# Refining a minibinder against a Vibrio DOPA 4,5-dioxygenase

An arginine stands out on one loop of DOPA 4,5-dioxygenase from Vibrio, a long, positively charged side chain at the end of a mostly nonpolar stretch. That loop and the neighboring strands form the site for a helical minibinder of 93 residues.

Target sequence: MTLPSKGFEHYHAHVYFDQSTLEKATQLRQRIADKFDLVLGRVHNKPVGPHPCWSYQVLFTQEVFEELIAWLDSHRDGLTVLLHPEAGEFLIDHTQRAGWLGEPVALNLGTKD

Starting binder: SREEIVELLEKALELAEIPSEEAFMRALEILARAYLDIKRDPSLKRLVLELIKEIERLEDTGEDKAEKGGRLSEYNVERLERFRRKVRRARNQ

This is the structural model for those sequences.
């Protein structure tokens, strides 16, 4: 477990998966929605942006930072999760400020936007 | 603040009139952030959720994949205009 940089207001968590783990990832998505008052992103069954595999995102704030990250680590069931602040610095947010639950994956950071 | 949230909703509505996956994804991101920033205004939270669900409905009907030069249907344009009026009323309470 590597925590993302603290002290920011807004964060993204990206739950990574593939076709073989889709059911597990979808069940986790529902559990997040049931436990936290958050808005979850749509499930992407393709790589999007910097993400090298299938994913969905969870937008959260400093207020739930510790509770959400601890809960995700306990319930992710082997899925990798990227954590980063959304602070307007795309490259820094996804590198120096990023954290990981599970095995990190290489991001596609050559995509600017 | 309520003014800042309403401005975000107006931006999301502008994007939702563009029938593209990129514009819809951007609109949904803006709305999700707006939802997180609302603290003690359940009616405004509800309005944000309604708009999120409307854009997801547009995606489910394929409006986000309109051909080059495509347009939202007249039915869907009218639905977005109803949301614009709701958002304008929300500015004034």
């Amino acid at each position: 477990m590597t925590l993302p940089s603290k002290g920011f207001e807004h964060y993204h968590a990206h739950v990574y998966f593939d076709q073989s783990t889709l059911e597990k990832a979808t069940q986790l998505r529902q559990r997040i929605a049931d436990k936290f008052d958050l808005v979850l992103g749509r499930v992407h069954n393709k790589p999007v942006g910097p993400h090298p595999c299938w994913s969905y995102q969870v937008l959260f704030t400093q207020e739930v930072f510790e509770e959400l990250i601890a809960w995700l680590d306990s319930h992710r069931d082997g899925l990798t999760v990227l954590l980063h602040p959304e602070a307007g610095e795309f490259l820094i947010d996804h590198t120096q400020r990023a954290g990981w639950l599970g095995e990190p994956v290489a991001l596609n950071l050559g995509t600017k936007d | 603040s309520r003014e800042e949230i309403v401005e975000l909703l107006e931006k999301a509505l502008e994007l939702a009139e563009i029938p593209s996956e990129e514009a819809f994804m951007r609109a949904l991101e803006i709305l999700a952030r707006a939802y997180l920033d609302i603290k003690r205004d359940p009616s405004l939270k509800r309005l944000v959720l309604e708009l999120i669900k409307e854009i997801e409905r547009l995606e489910d009907t394929g409006e986000d994949k309109a051909e080059k030069g495509g347009r939202l249907s007249e039915y869907n344009v009218e639905r977005l205009e109803r949301f614009r009026r709701k958002v304008r009323r929300a500015r004034n309470q």

All structures and binding outcomes here are computed rather than measured. Each candidate is made by changing the incumbent, the best binder so far, and is compared with it.

## 1. Lys45Arg/Glu56Lys/Glu59Leu

Scoring Lys45Arg/Glu56Lys/Glu59Leu suggests far poorer predicted binding. In the incumbent, binder Lys45 forms a salt bridge with target Asp37, while Glu56 lies against target Arg42 and Glu59 pairs with its charge. The candidate cannot be placed reliably. A new positive charge near the arginine may be unfavorable, but the changes are not separated. The starting design stays.

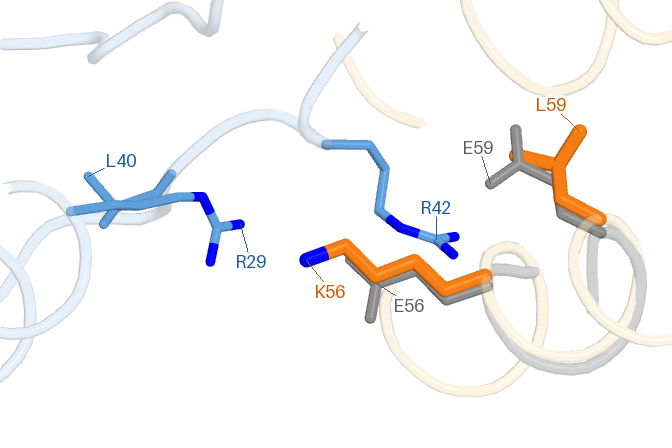
Glu56Lys and Glu59Leu laid onto the incumbent's pose near target Arg29, Leu40 and Arg42, with old side chains gray, new ones orange and target residues blue. Throughout, dashed lines are the polar contacts of just the one model drawn; the text goes by what most predictions agree on, which may be fewer bonds.

## 2. Glu22Lys

Glu22Lys on the target: a probable wash, by prediction. Neither side chain makes lasting contact from this spot on binder helix 2, which plausibly explains why reversing the charge matters so little. The change is not kept.

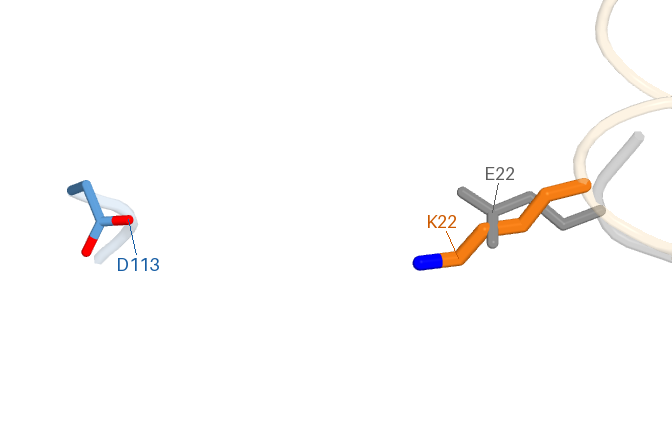
Glu22Lys, shown with target Asp113.

## 3. Leu28Phe

The Leu28Phe substitution enhances predicted affinity. The leucine, on binder helix 2, has no steady partner, whereas phenylalanine reaches target Val39, Gly41 and Leu59. Its larger, flat ring probably covers nonpolar surface that leucine leaves open.

Nearby, binder Ala32 gains contact with target Leu59, and binder Leu36 with target Leu38. Binder Arg33 trades its hydrogen bond to target His10 for one to the backbone of target Glu86. This candidate becomes the incumbent.

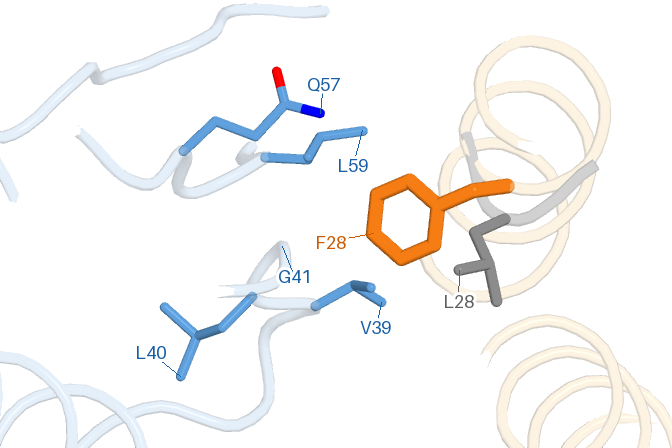
Leu28Phe, shown with target Val39, Gly41 and Leu59.

## 4. Glu56Gln

Adding Glu56Gln to the binder is expected to make binding weaker. On helix 3, glutamate rests against target Arg42, while glutamine instead hydrogen-bonds to the backbone of target Leu40. Binder Leu36 loses touch with target Leu38, and binder Lys45 loses its salt bridge to target Asp37. In this setting, the losses may outweigh the new bond. The incumbent stays.

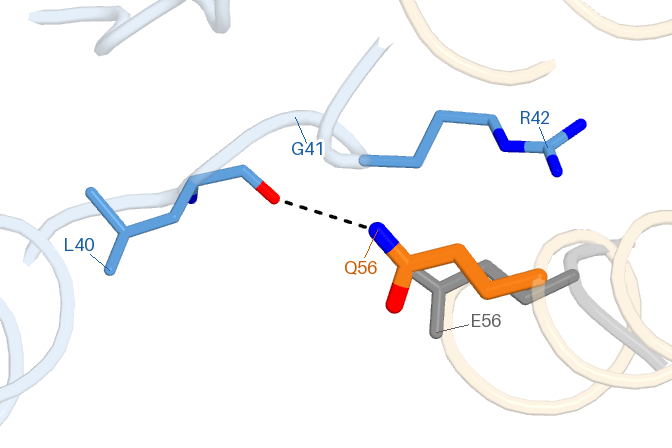
Glu56Gln, shown with target Leu40, Gly41 and Arg42.

## 5. Ala34Ile/Lys45Arg/Thr61Val

Predicted binding strength for the Ala34Ile/Lys45Arg/Thr61Val variant seems level with the incumbent's. Binder positions 34 and 61 have no stable target contact before or after. Arginine at 45 preserves the positive charge and the salt bridge to target Asp37. Binder Glu59 also settles against target Arg42, without evident benefit. None of the changes is kept.

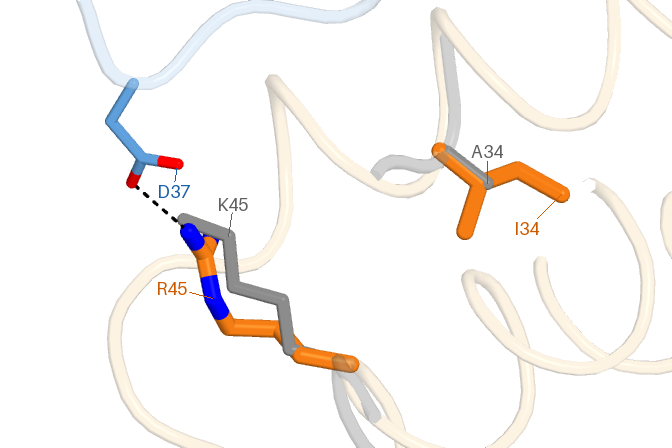
Lys45Arg and Ala34Ile, shown with target Asp37.

## 6. Phe28Ile

Scoring Phe28Ile suggests poorer predicted binding. The ring's contacts with target Val39, Gly41 and Leu59 disappear, and isoleucine makes no lasting ones of its own. Like the original leucine, it is hydrophobic but apparently lacks the reach or shape for this patch. Phe28 stays.

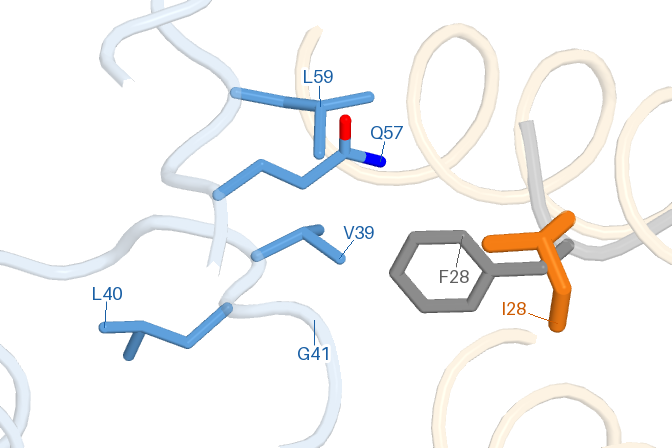
Phe28Ile, shown with target Val39, Gly41 and Leu59.

## 7. Ala32Val/Arg33Thr/Asp37Ser

Ala32Val/Arg33Thr/Asp37Ser on the target: a large predicted impairment. Along the incumbent's helix 2, Ala32 meets target Val39 and Leu59, Arg33 touches target His10 and bonds to the Glu86 backbone, and binder Asp37 hydrogen-bonds to that same histidine. No dependable pose emerges for the candidate, which is dropped. Crowding by valine or the shorter reach of threonine and serine could be responsible.

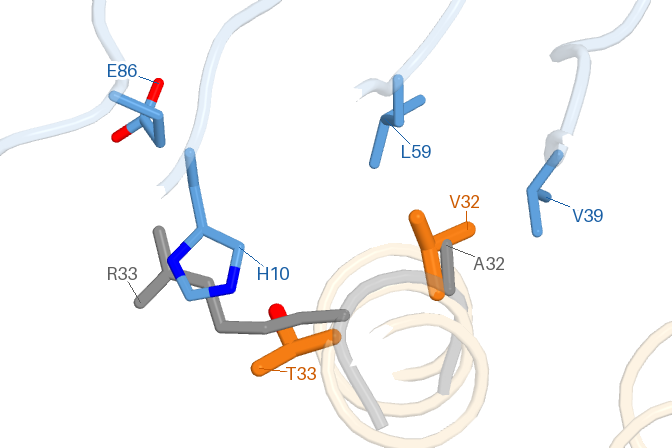
Ala32Val and Arg33Thr laid onto the incumbent's pose, with target His10, Val39, Leu59 and Glu86.

## 8. Leu49Lys/Glu56Gln/Glu59Gln

The Leu49Lys/Glu56Gln/Glu59Gln substitution greatly enhances predicted affinity. All three changes lie on binder helix 3. Lys49 grazes target Asp37, where leucine had no steady contact. Gln56 hydrogen-bonds to the target Leu40 backbone and this time stays against Arg42. Gln59 lies along that arginine in place of the former salt bridge. Binder Ala32 loses contact with target Leu59, and binder Arg33 its bond to target Glu86.

Glu56Gln alone is unfavorable, so either its effect depends on its neighbors or they more than compensate for it. All three changes pass into the new incumbent.

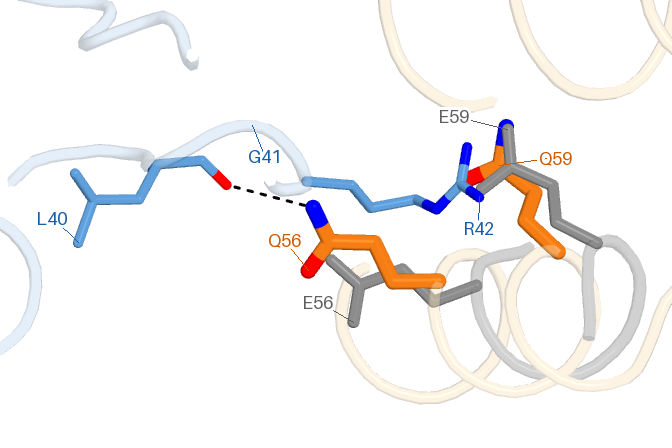
Glu56Gln and Glu59Gln, shown with target Leu40, Gly41 and Arg42.

## 9. Phe28Ile/Arg33His/Lys45Tyr

Adding Phe28Ile/Arg33His/Lys45Tyr is expected to make binding much weaker. In the incumbent, Phe28 covers target Val39 and Leu59, Arg33 leans on target His10, and Lys45 only brushes target Asp37. The candidate's placement is uncertain, and it is dropped. Losing the ring probably contributes, since Phe28Ile is unfavorable alone, but the other changes may add to the damage.

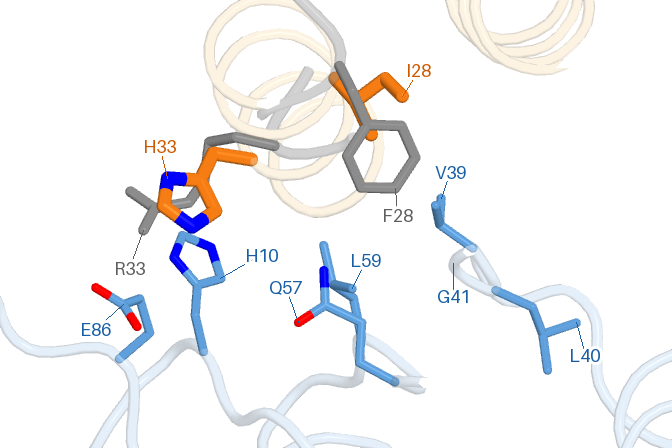
Arg33His and Phe28Ile, shown with target His10, Val39, Leu59 and Glu86.

## 10. Ala32Met/Asp37Gln/Gln59Arg

Predicted binding strength for Ala32Met/Asp37Gln/Gln59Arg seems far lower than for the incumbent, which stays. Before the changes, binder Ala32 touches target Val39, binder Asp37 bonds to target His10, and binder Gln59 flanks target Arg42. Afterward there is no trustworthy pose. Methionine may be too bulky, and the new arginine may repel the target's, but neither effect is isolated.

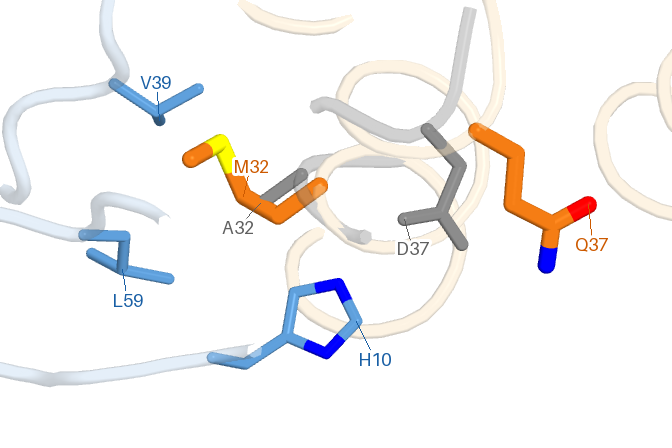
Ala32Met and Asp37Gln laid onto the incumbent's pose, with target His10, Val39 and Leu59.

## 11. Ala32Ile

Scoring Ala32Ile suggests far poorer predicted binding. Alanine's methyl group sits against target Val39, and this single replacement leaves the binder without a reliable placement. Helix 2 probably approaches the target too closely here to admit a larger, branched side chain. Ala32 stays.

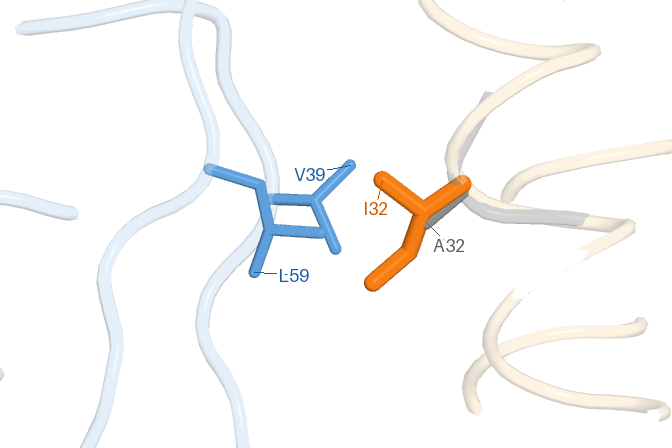
Ala32Ile laid onto the incumbent's pose, with target Val39 and Leu59.

## 12. Tyr35Lys/Asp37Thr/Lys39Arg

Tyr35Lys/Asp37Thr/Lys39Arg on the target: a severe predicted impairment. The incumbent's Tyr35 lies over target Asp37 and Val39 and hydrogen-bonds to that aspartate. Binder Asp37 bonds to target His10, and Lys39, in a binder loop, forms a salt bridge with target Glu63. The candidate has no convincing pose and is dropped. Lysine cannot reproduce tyrosine's broad ring, which may matter, though any of the changes could contribute.

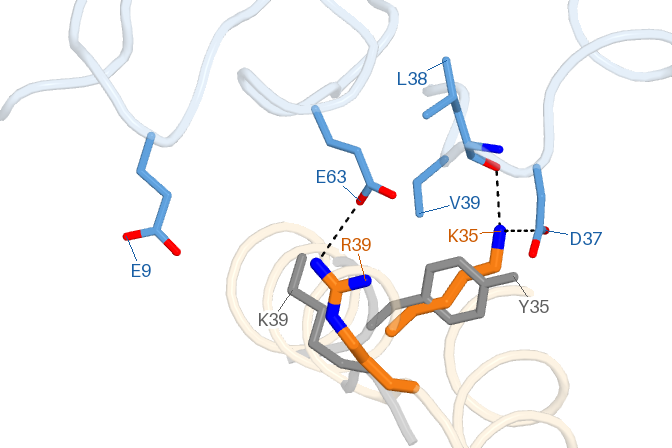
Tyr35Lys and Lys39Arg, shown with target Glu9, Asp37, Val39 and Glu63.

## 13. Gln59Glu

The Gln59Glu substitution reduces predicted affinity. Glutamate keeps the contact with target Arg42 and restores the salt bridge, while binder Arg33 regains its bond to the target Glu86 backbone. These gains do not explain the decline. Perhaps the charged group costs more to strip of water than the bridge repays. The reversal does isolate a preference for glutamine over glutamate in this setting, and Gln59 stays.

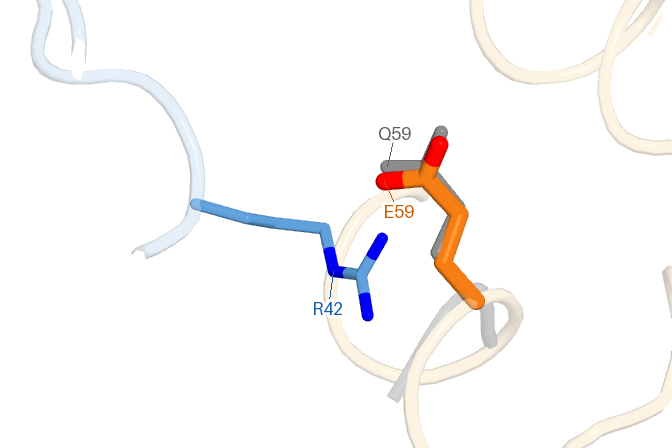
Gln59Glu, shown with target Arg42.

## 14. Thr61Ile

Adding Thr61Ile is expected to leave binding about the same. Neither threonine nor isoleucine steadily engages the target from this part of binder helix 3, so the extra nonpolar surface presumably goes unused. The incumbent stays.

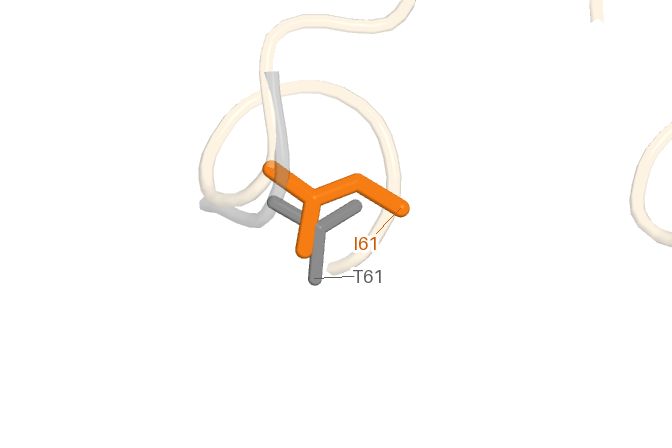
Thr61Ile, with no target residue close enough to draw.

## 15. Lys39Arg/Gln59Ile/Ala90Val

Predicted binding strength for Lys39Arg/Gln59Ile/Ala90Val seems far lower than for the incumbent. Binder Arg39 keeps the salt bridge to target Glu63, Ile59 still meets target Arg42, and position 90 on helix 4 remains without a partner. The losses occur elsewhere: binder Phe28 parts from target Leu59, Leu36 from target Phe60, and Gln56 from target Arg42. This suggests a shifted fit that cannot be traced to one change. The candidate is dropped.

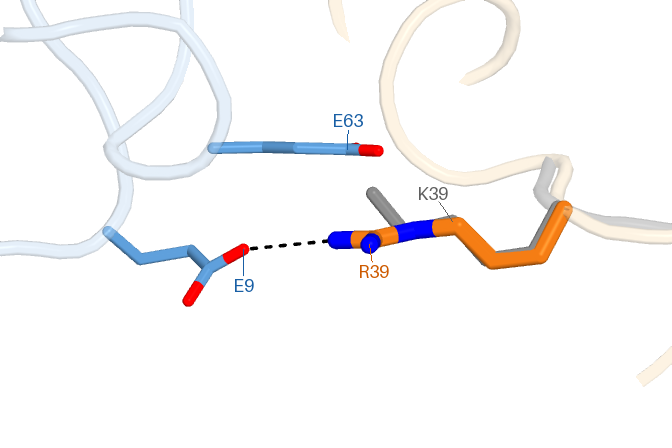
Lys39Arg, shown with target Glu9 and Glu63.

## 16. Ala32Leu/Ile52Val/Gln56Met

Scoring Ala32Leu/Ile52Val/Gln56Met suggests far poorer predicted binding. In the incumbent, Ala32 contacts target Val39, Ile52 skims it, and Gln56 engages target Leu40 and Arg42. The candidate cannot be positioned with confidence and is dropped. Leucine plausibly crowds the interface as isoleucine seems to, and methionine lacks the amide that bonds to the target backbone.

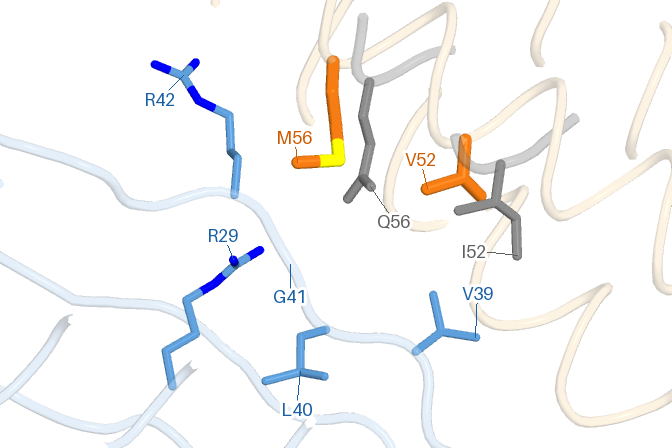
Gln56Met and Ile52Val, shown with target Val39, Leu40 and Arg42.

## What the target wants

The best design is candidate 8, which carries Leu28Phe/Leu49Lys/Glu56Gln/Glu59Gln. It is predicted to bind far better than the start, through a confidently modelled interface.

Final binder: SREEIVELLEKALELAEIPSEEAFMRAFEILARAYLDIKRDPSLKRLVKELIKEIQRLQDTGEDKAEKGGRLSEYNVERLERFRRKVRRARNQ

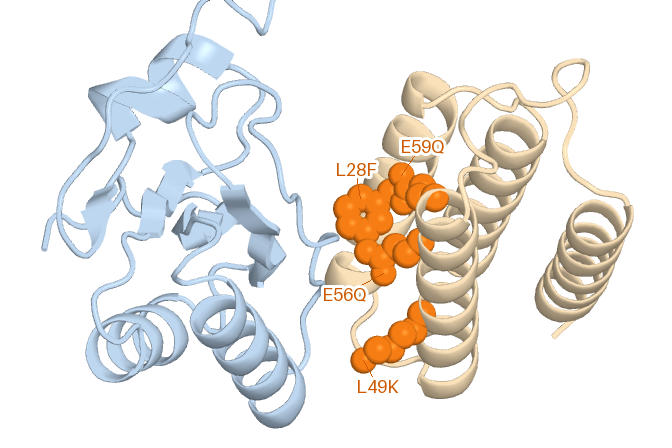
The final complex, with the target pale blue, the binder pale orange and side chains that differ from the start as orange spheres.

On binder helix 2, the predictions favor an aromatic ring at 28, over target Val39 and Leu59, and a small alanine at 32. Binder Tyr35 adds a ring and a hydrogen bond, while Leu36, never varied, spans target Leu38, Val39, Leu59, Phe60 and Thr61. Binder Arg33 and Asp37 meet target His10, and the loop's Lys39 pairs with target Glu63. These three and Tyr35 are changed only in combinations, so their individual requirements remain uncertain.

On helix 3, the predictions favor neutral glutamines at 56 and 59 beside target Arg42, in the company of binder Lys49, with binder Asp60 supplying the salt bridge. They argue against enlarging position 32, replacing the ring at 28 with leucine or isoleucine, and restoring glutamate at 59, even though it forms a salt bridge.